# Designing a minibinder for hypoxanthine phosphoribosyltransferase

The target is hypoxanthine phosphoribosyltransferase.

Target sequence: MPTVISADAISQRVGELGAEISVAYAGREPVLVLVLHGAFIFAADLTRALSTAHRVESLALASYDGRESSGEVQVVKDLGCDIAGRDVLIVEDIVDTGRTAAAALELLESRGPRSIEVVTLLDKPSRRVIDVSPRWVGFEIENIFVVGYGLDLDGSFRGLPYIADADAMDLKGNV

Starting binder: RRFPDFSLDDYDAEDPEEENRAIDDMLALAFPPYEGDAEEIAEQRAYNAQLHQQFFDILDELEARRAARQ

The predicted pose of the binder on its target:
Amino acid sequence: MPTVISADAISQRVGELGAEISVAYAGREPVLVLVLHGAFIFAADLTRALSTAHRVESLALASYDGRESSGEVQVVKDLGCDIAGRDVLIVEDIVDTGRTAAAALELLESRGPRSIEVVTLLDKPSRRVIDVSPRWVGFEIENIFVVGYGLDLDGSFRGLPYIADADAMDLKGNV
Amino acid sequence: RRFPDFSLDDYDAEDPEEENRAIDDMLALAFPPYEGDAEEIAEQRAYNAQLHQQFFDILDELEARRAARQ
């Protein structure tokens, strides 16, 4: 099994991120906006590592990319609360091109939050096409296709407790 | 042992607004409003850990329903 990041390494790193984020938002109550679908497992573990008050909301976006309407997104599921004047923390599973993160930032910034930041479990800066810099990064990875810990290949492998190299798996179909 | 009373059967599969309501209901069970002292928060976290594995398959099912309507 071609493990890239073990379950133990993820658990340790999420604990570190939780402590750092708790310090940054001490005395506040940030709204964590988890970007569906892949960020759910990361958000679940991250919130268990936070020692500060917070609220959780979700956001689902769809792209219009196939018709040359790049940069436009459709809001499939919006937040259930008003974020004007709130501290907002967008939770992503991975930032590679930056398109999804940039769309979420632009959408939510337009609603007048007091602050807005991004945390991502995985960062592929070599894939970046839009200038987005997450405030917190779990792991920086090379340009490899990964699955597990919420990340899927055609709906499969989200439940793996670790991050695996999907390119190395394709000939056997195993994890 | 108390199991969350959540079933996708309670939501109309052909209505996207029902899917959004299902997601919000699930999040309310998995991530309750952050209230109370440190002990109360720790108890909420332990309870939430039991729910998260079960809700993963629900999110996959909702994604599949959305794709099928396209």

Every structure here is predicted, and every outcome comes from computed scoring of its interface, with nothing measured.

## Around the target's Arg48

What does Asn48Gln/His52Asn do to the starting design? On the binder's helix 2, Asn48 has no lasting target contact, while His52 rests on the target's Phe40 and Ala44 and hydrogen-bonds to its Arg48.

Result: The pair scores far above the start and becomes the working design. Gln48 now hydrogen-bonds to the target's Arg48, and Asn52 lies against its Phe40 and Ile41. The binder shifts, so that its Ala30 and Pro32 backbones and Tyr34 also meet that arginine, while its Asn20, Leu27 and Arg45 each give up a contact. This network plausibly explains the gain, though neither substitution can be credited alone.

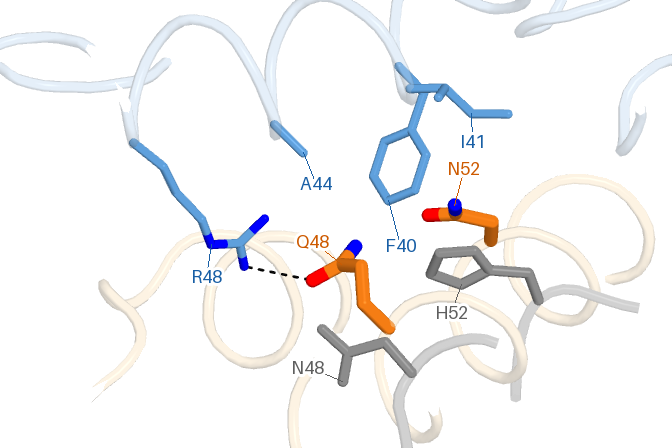
Asn48Gln/His52Asn near target Phe40, Ile41, Ala44 and Arg48, with the old binder laid onto the new pose, old side chains gray, new ones orange and target residues blue. Each close-up shows one of several predicted models, with close polar atoms joined by dashes; the text goes by what most predictions agree on, which may be fewer bonds.

How does Pro32Gln fare in the loop between the binder's helices, where the proline's backbone hydrogen-bonds to the target's Arg48?

Result: It is predicted to stabilize the complex and is kept. The same bond remains, so the contacts do not explain the gain. Glutamine may let the loop settle more easily.

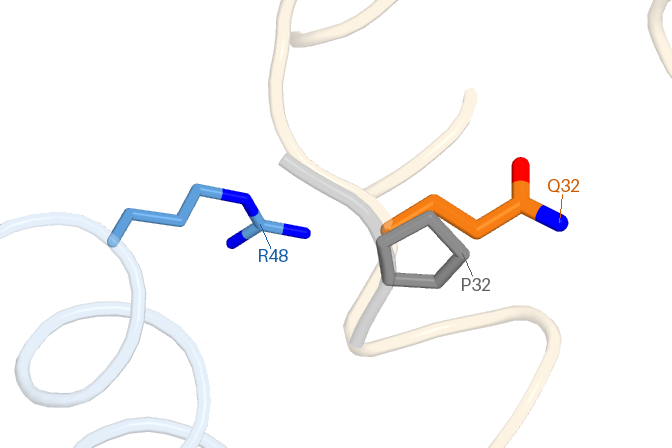
Pro32Gln beside target Arg48.

## Along the binder's helix 1

What follows from Asn20Ser, where the asparagine touches the target's Lys77?

Result: Serine scores above the working design and joins it. It still touches Lys77, and the binder's Ile23 now reaches the target's Leu36. The smaller side chain may let the helix sit closer.

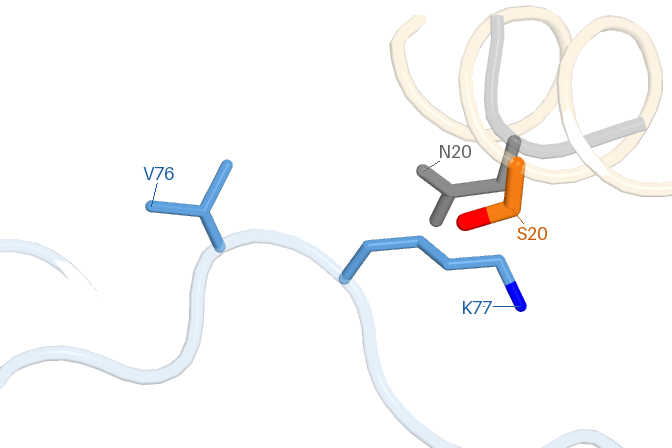
Asn20Ser with target Val76 and Lys77.

What about Ala30Ile? The alanine contacts the target's Phe40, and its backbone bonds to the target's Arg48.

Result: The score is about level, so alanine stays. Isoleucine keeps both contacts. Elsewhere the binder's Phe31 gains the target's Leu34 and its Asp60 pairs with the target's Arg158, but binder residues 23, 27 and 31 lose hydrophobic contacts. These changes appear to cancel.

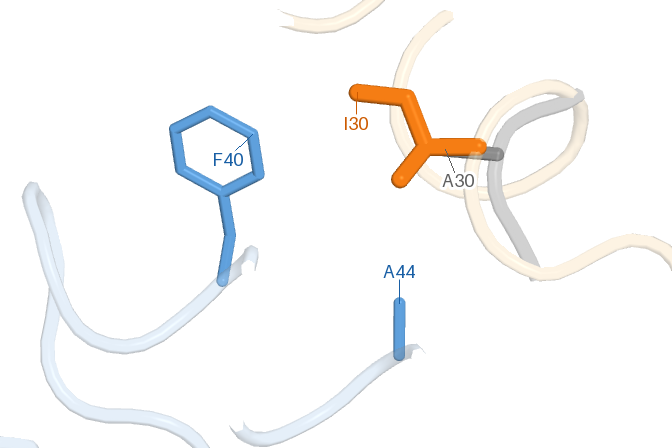
Ala30Ile with target Phe40 and Ala44.

How does Leu27Met compare, given that the leucine leans on the target's Phe40?

Result: Predicted stability is essentially unchanged, and leucine remains. Methionine trades Phe40 for the target's Leu34 and Ser58, apparently an even exchange between similarly sized nonpolar side chains.

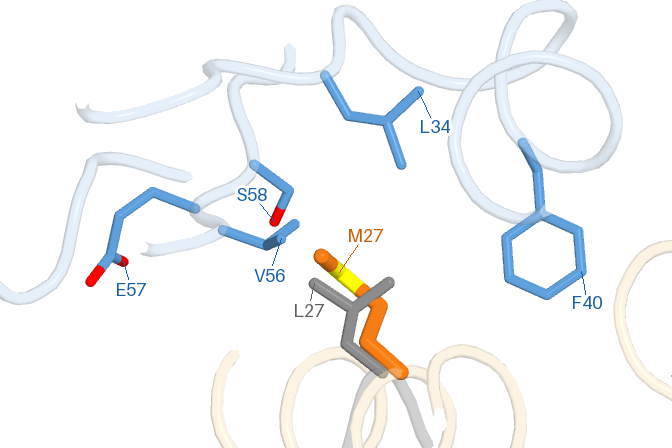
Leu27Met among target Leu34, Phe40, Val56 and Ser58.

## The rim and the Phe40 patch

What happens with Arg66Lys, late in helix 2, where the arginine lies along the target's Val76?

Result: Lysine scores below the working design and is dropped. It keeps that contact and even adds a hydrogen bond to the Val76 backbone, so the contacts leave the loss unexplained.

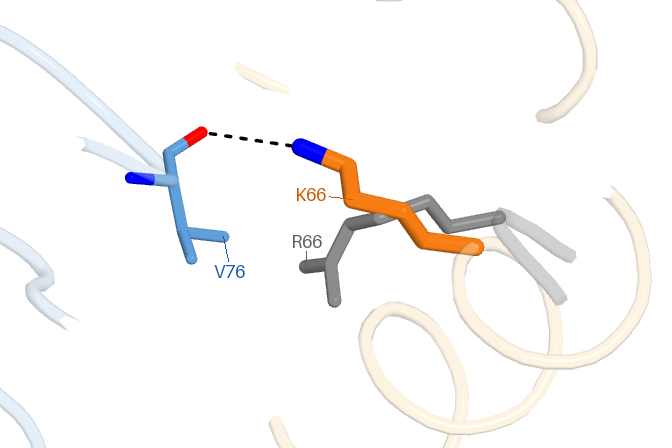
Arg66Lys beside target Val76.

Next, what of the binder's Gln48Arg? The glutamine both hydrogen-bonds to and lies against the target's Arg48.

Result: This is predicted to destabilize the complex greatly and is rejected. Two positive charges now sit close together. The binder's Gln32 loses its backbone bond to the target arginine, and its Phe55 leaves the target's Leu36. Repulsion probably disrupts the network.

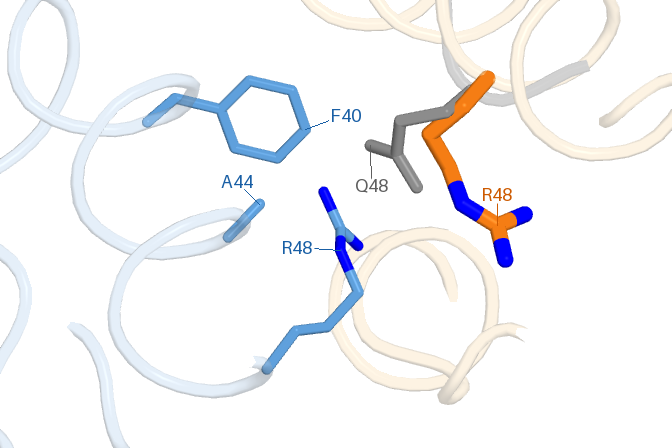
Binder Gln48Arg near target Phe40, Ala44 and Arg48.

What does Leu27Arg do at the helix 1 position that meets the target's Phe40?

Result: The variant scores far below the working design, so leucine stays. Its placement on the target is too uncertain for contacts to be read. A charge is probably costly on a largely nonpolar patch that accepts leucine and methionine.

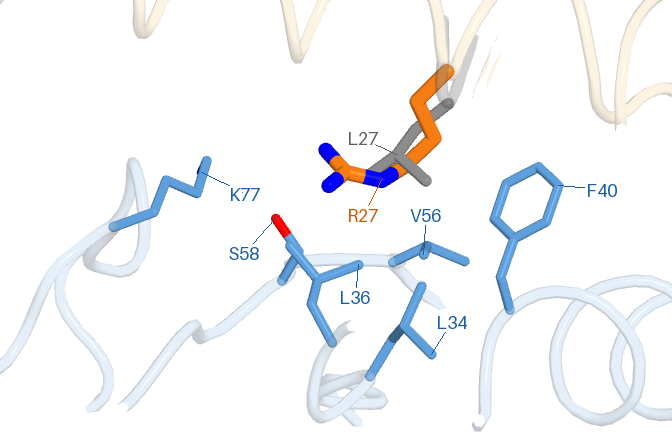
Leu27Arg laid onto the earlier design's pose, near target Leu34, Leu36, Phe40 and Lys77.

And Glu19Met/Leu27Tyr, both on helix 1? Glu19 only grazes the target's Val76, while Leu27 contacts its Phe40.

Result: A large predicted destabilization rules the pair out. Met19 finds no stable partner, and Tyr27 touches the target's Phe40 and Ser58. The binder's Phe31 gains the target's Leu34, but its Ile23 loses the target's Leu36. The rigid ring may crowd the site, although the two effects cannot be separated.

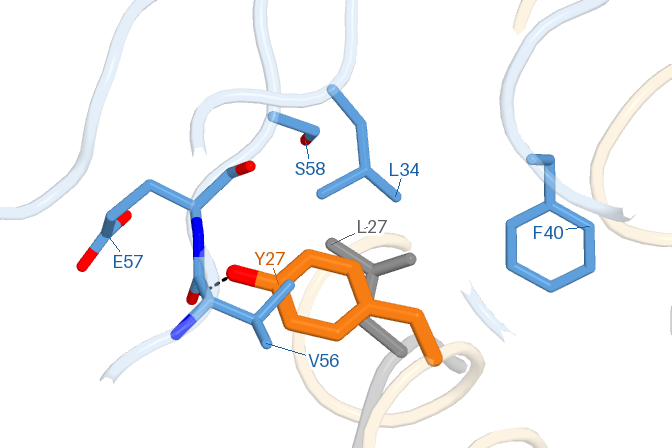
Leu27Tyr among target Leu34, Phe40, Val56 and Ser58.

## The middle of helix 2

What comes of Ile58Phe, at a binder position with no persistent target contact?

Result: It scores below the working design and is discarded. Phenylalanine makes no lasting contact either, so the cause may lie within the binder's own fold.

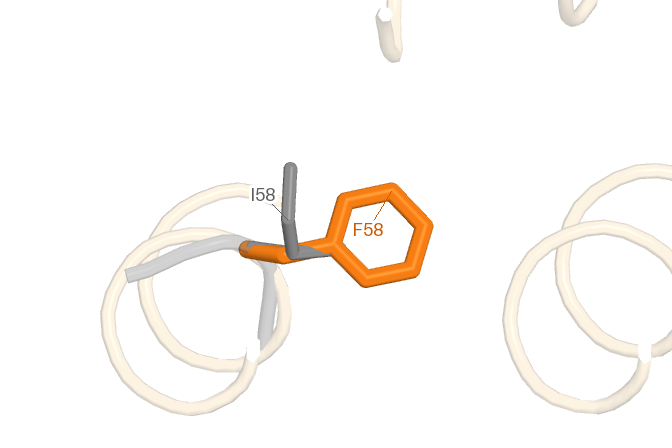
Ile58Phe, with no target residue close enough to be drawn.

How does Phe56Trp fare? The phenylalanine nestles among the target's His37, Phe40, Ile41, Gly150 and Arg158.

Result: Tryptophan is predicted to destabilize the complex, and phenylalanine stays. The partners are identical, so the reason is unclear. The larger ring may fit them less comfortably.

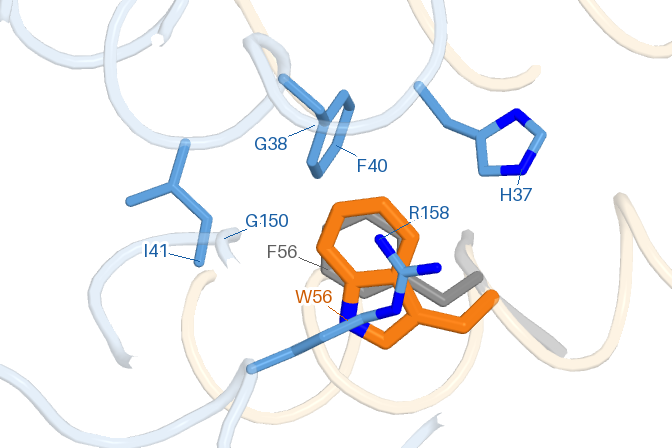
Phe56Trp among target His37, Phe40, Ile41, Gly150 and Arg158.

What about Asn52Asp, where the amide sits against the target's Phe40 and Ile41?

Result: The score falls below that of the working design, which keeps asparagine. Aspartate has the same neighbors and nearly the same shape, suggesting a penalty for placing a charge against hydrophobic side chains.

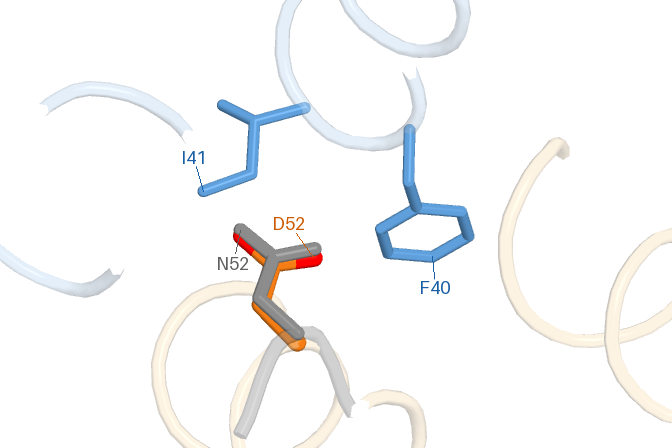
Asn52Asp beside target Phe40 and Ile41.

## Both helices and the connecting loop

What does Ile23Leu change on helix 1, where isoleucine spans the target's Leu36 and Lys77?

Result: Leucine scores below isoleucine and is not adopted. It touches Lys77 but misses Leu36, so the position of the side chain's branch seems to matter.

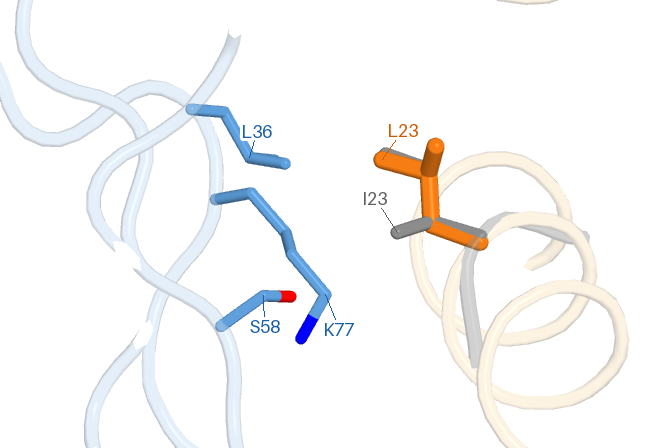
Ile23Leu with target Leu36, Ser58 and Lys77.

How does Ala30Glu/Gln48Tyr turn out? Binder Ala30 touches the target's Phe40 and bonds through its backbone to the target's Arg48, which binder Gln48 also touches and hydrogen-bonds.

Result: Together they score far below the working design and are set aside. Glu30 keeps alanine's contacts, reaches the target's Ala44 and forms a salt bridge with its Arg48. Tyr48 rests on that arginine without a hydrogen bond. The lost bond, a charge beside Phe40, or both may outweigh the new bridge.

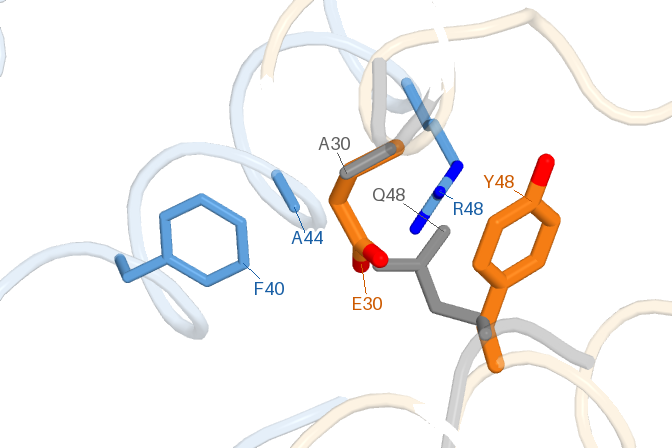
Binder Ala30Glu/Gln48Tyr around target Phe40, Ala44 and Arg48.

What follows from Phe55Leu on helix 2, where the ring covers the target's Leu36 and Phe40?

Result: The complex is predicted to be much less stable, so phenylalanine remains. Leucine retains only Phe40, and the binder's Ile23 also loses Leu36. New contacts from binder Phe31 to target Leu34 and from binder Asp60 to target Arg158 do not compensate. Covering Leu36 seems to require the ring's reach.

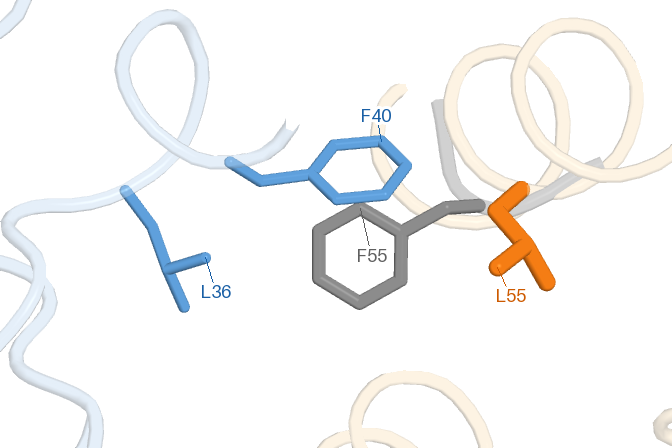
Phe55Leu with target Leu36 and Phe40.

What of Gln32Leu, at the loop residue whose backbone bonds to the target's Arg48?

Result: Leucine scores below glutamine and is rejected. The backbone bond persists, leaving no explanation in the contacts. Since glutamine also outscores proline, this probably exposed position may favor a polar side chain.

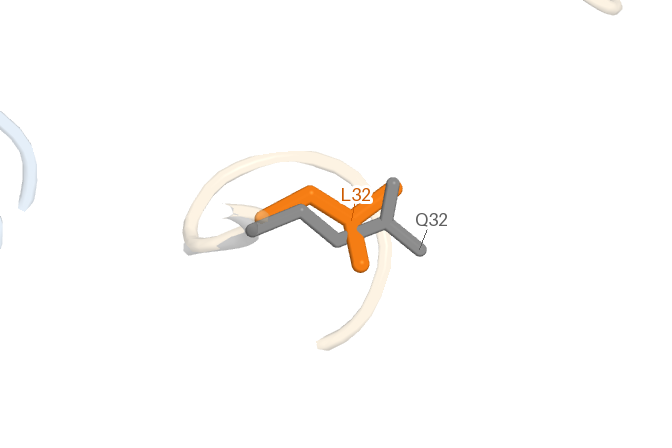
Gln32Leu, with no target residue near enough to be drawn.

How does Asp24Thr fare on helix 1, where aspartate forms a salt bridge with the target's Lys77?

Result: It is predicted to destabilize the complex, and aspartate stays. Threonine only brushes Lys77, and the binder's Ser20 loses touch with it too. The charge pair likely anchors this end of the helix.

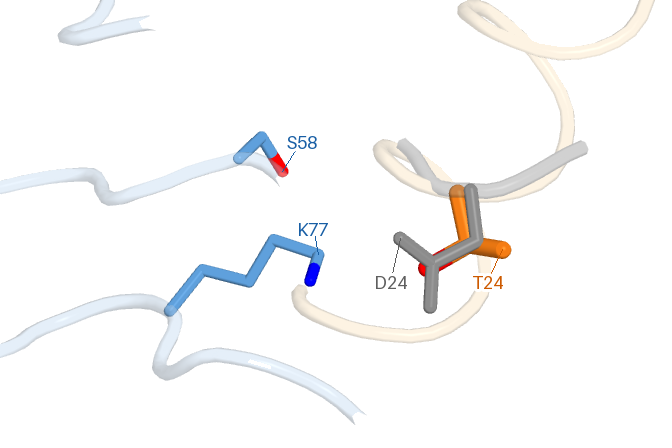
Asp24Thr near target Ser58 and Lys77.

What happens with Met26Tyr, at a helix 1 position with no regular target contact?

Result: Tyrosine scores above the working design and is carried forward. It settles against the target's Phe40, while the binder's Phe56 gives up its own contact there. The new aromatic pairing probably more than repays that loss.

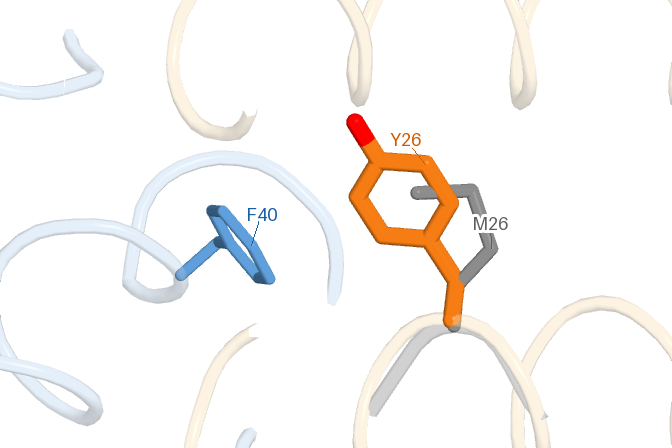
Met26Tyr beside target Phe40.

## The interface as a whole

The best design carries Asn20Ser/Met26Tyr/Pro32Gln/Asn48Gln/His52Asn. It scores far above the start, and its interface is predicted with confidence.

Final binder: RRFPDFSLDDYDAEDPEEESRAIDDYLALAFQPYEGDAEEIAEQRAYQAQLNQQFFDILDELEARRAARQ

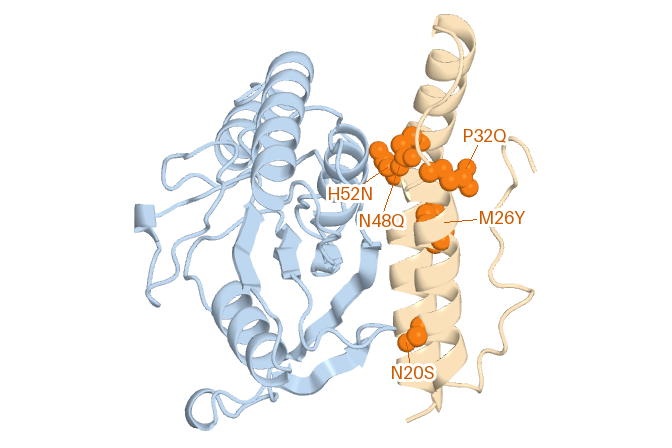
The whole final complex, target pale blue and binder pale orange, with side chains that differ from the start as orange spheres.

The predictions favor a hydrophobic cover over the target's Phe40 and Leu36. On the binder, that means aromatic Tyr26 and Phe55, branched Ile23, and leucine or methionine at 27, with alanine sufficient at 30. Binder Phe31, never varied, extends the cover to the target's Ala43, Ala44, Thr47 and Val56. Beside the target's Ile41, they favor Phe56 and neutral Asn52.

The two basic target residues call for different partners. Around the target's Arg48, the favored arrangement uses hydrogen bonds from the binder's neutral Gln48 and the backbones of its Ala30 and Gln32. At the target's Lys77, it uses acidic Asp24 with small Ser20 nearby, while binder Arg66 lies against the neighboring Val76.

The predictions disfavor a positive charge facing the target's Arg48, arginine at binder position 27, aspartate at 52, leucine at 23, 32 or 55, and added bulk at 56 or 58. They also caution against trusting an extra hydrogen bond or salt bridge, since a variant can gain one and still score lower.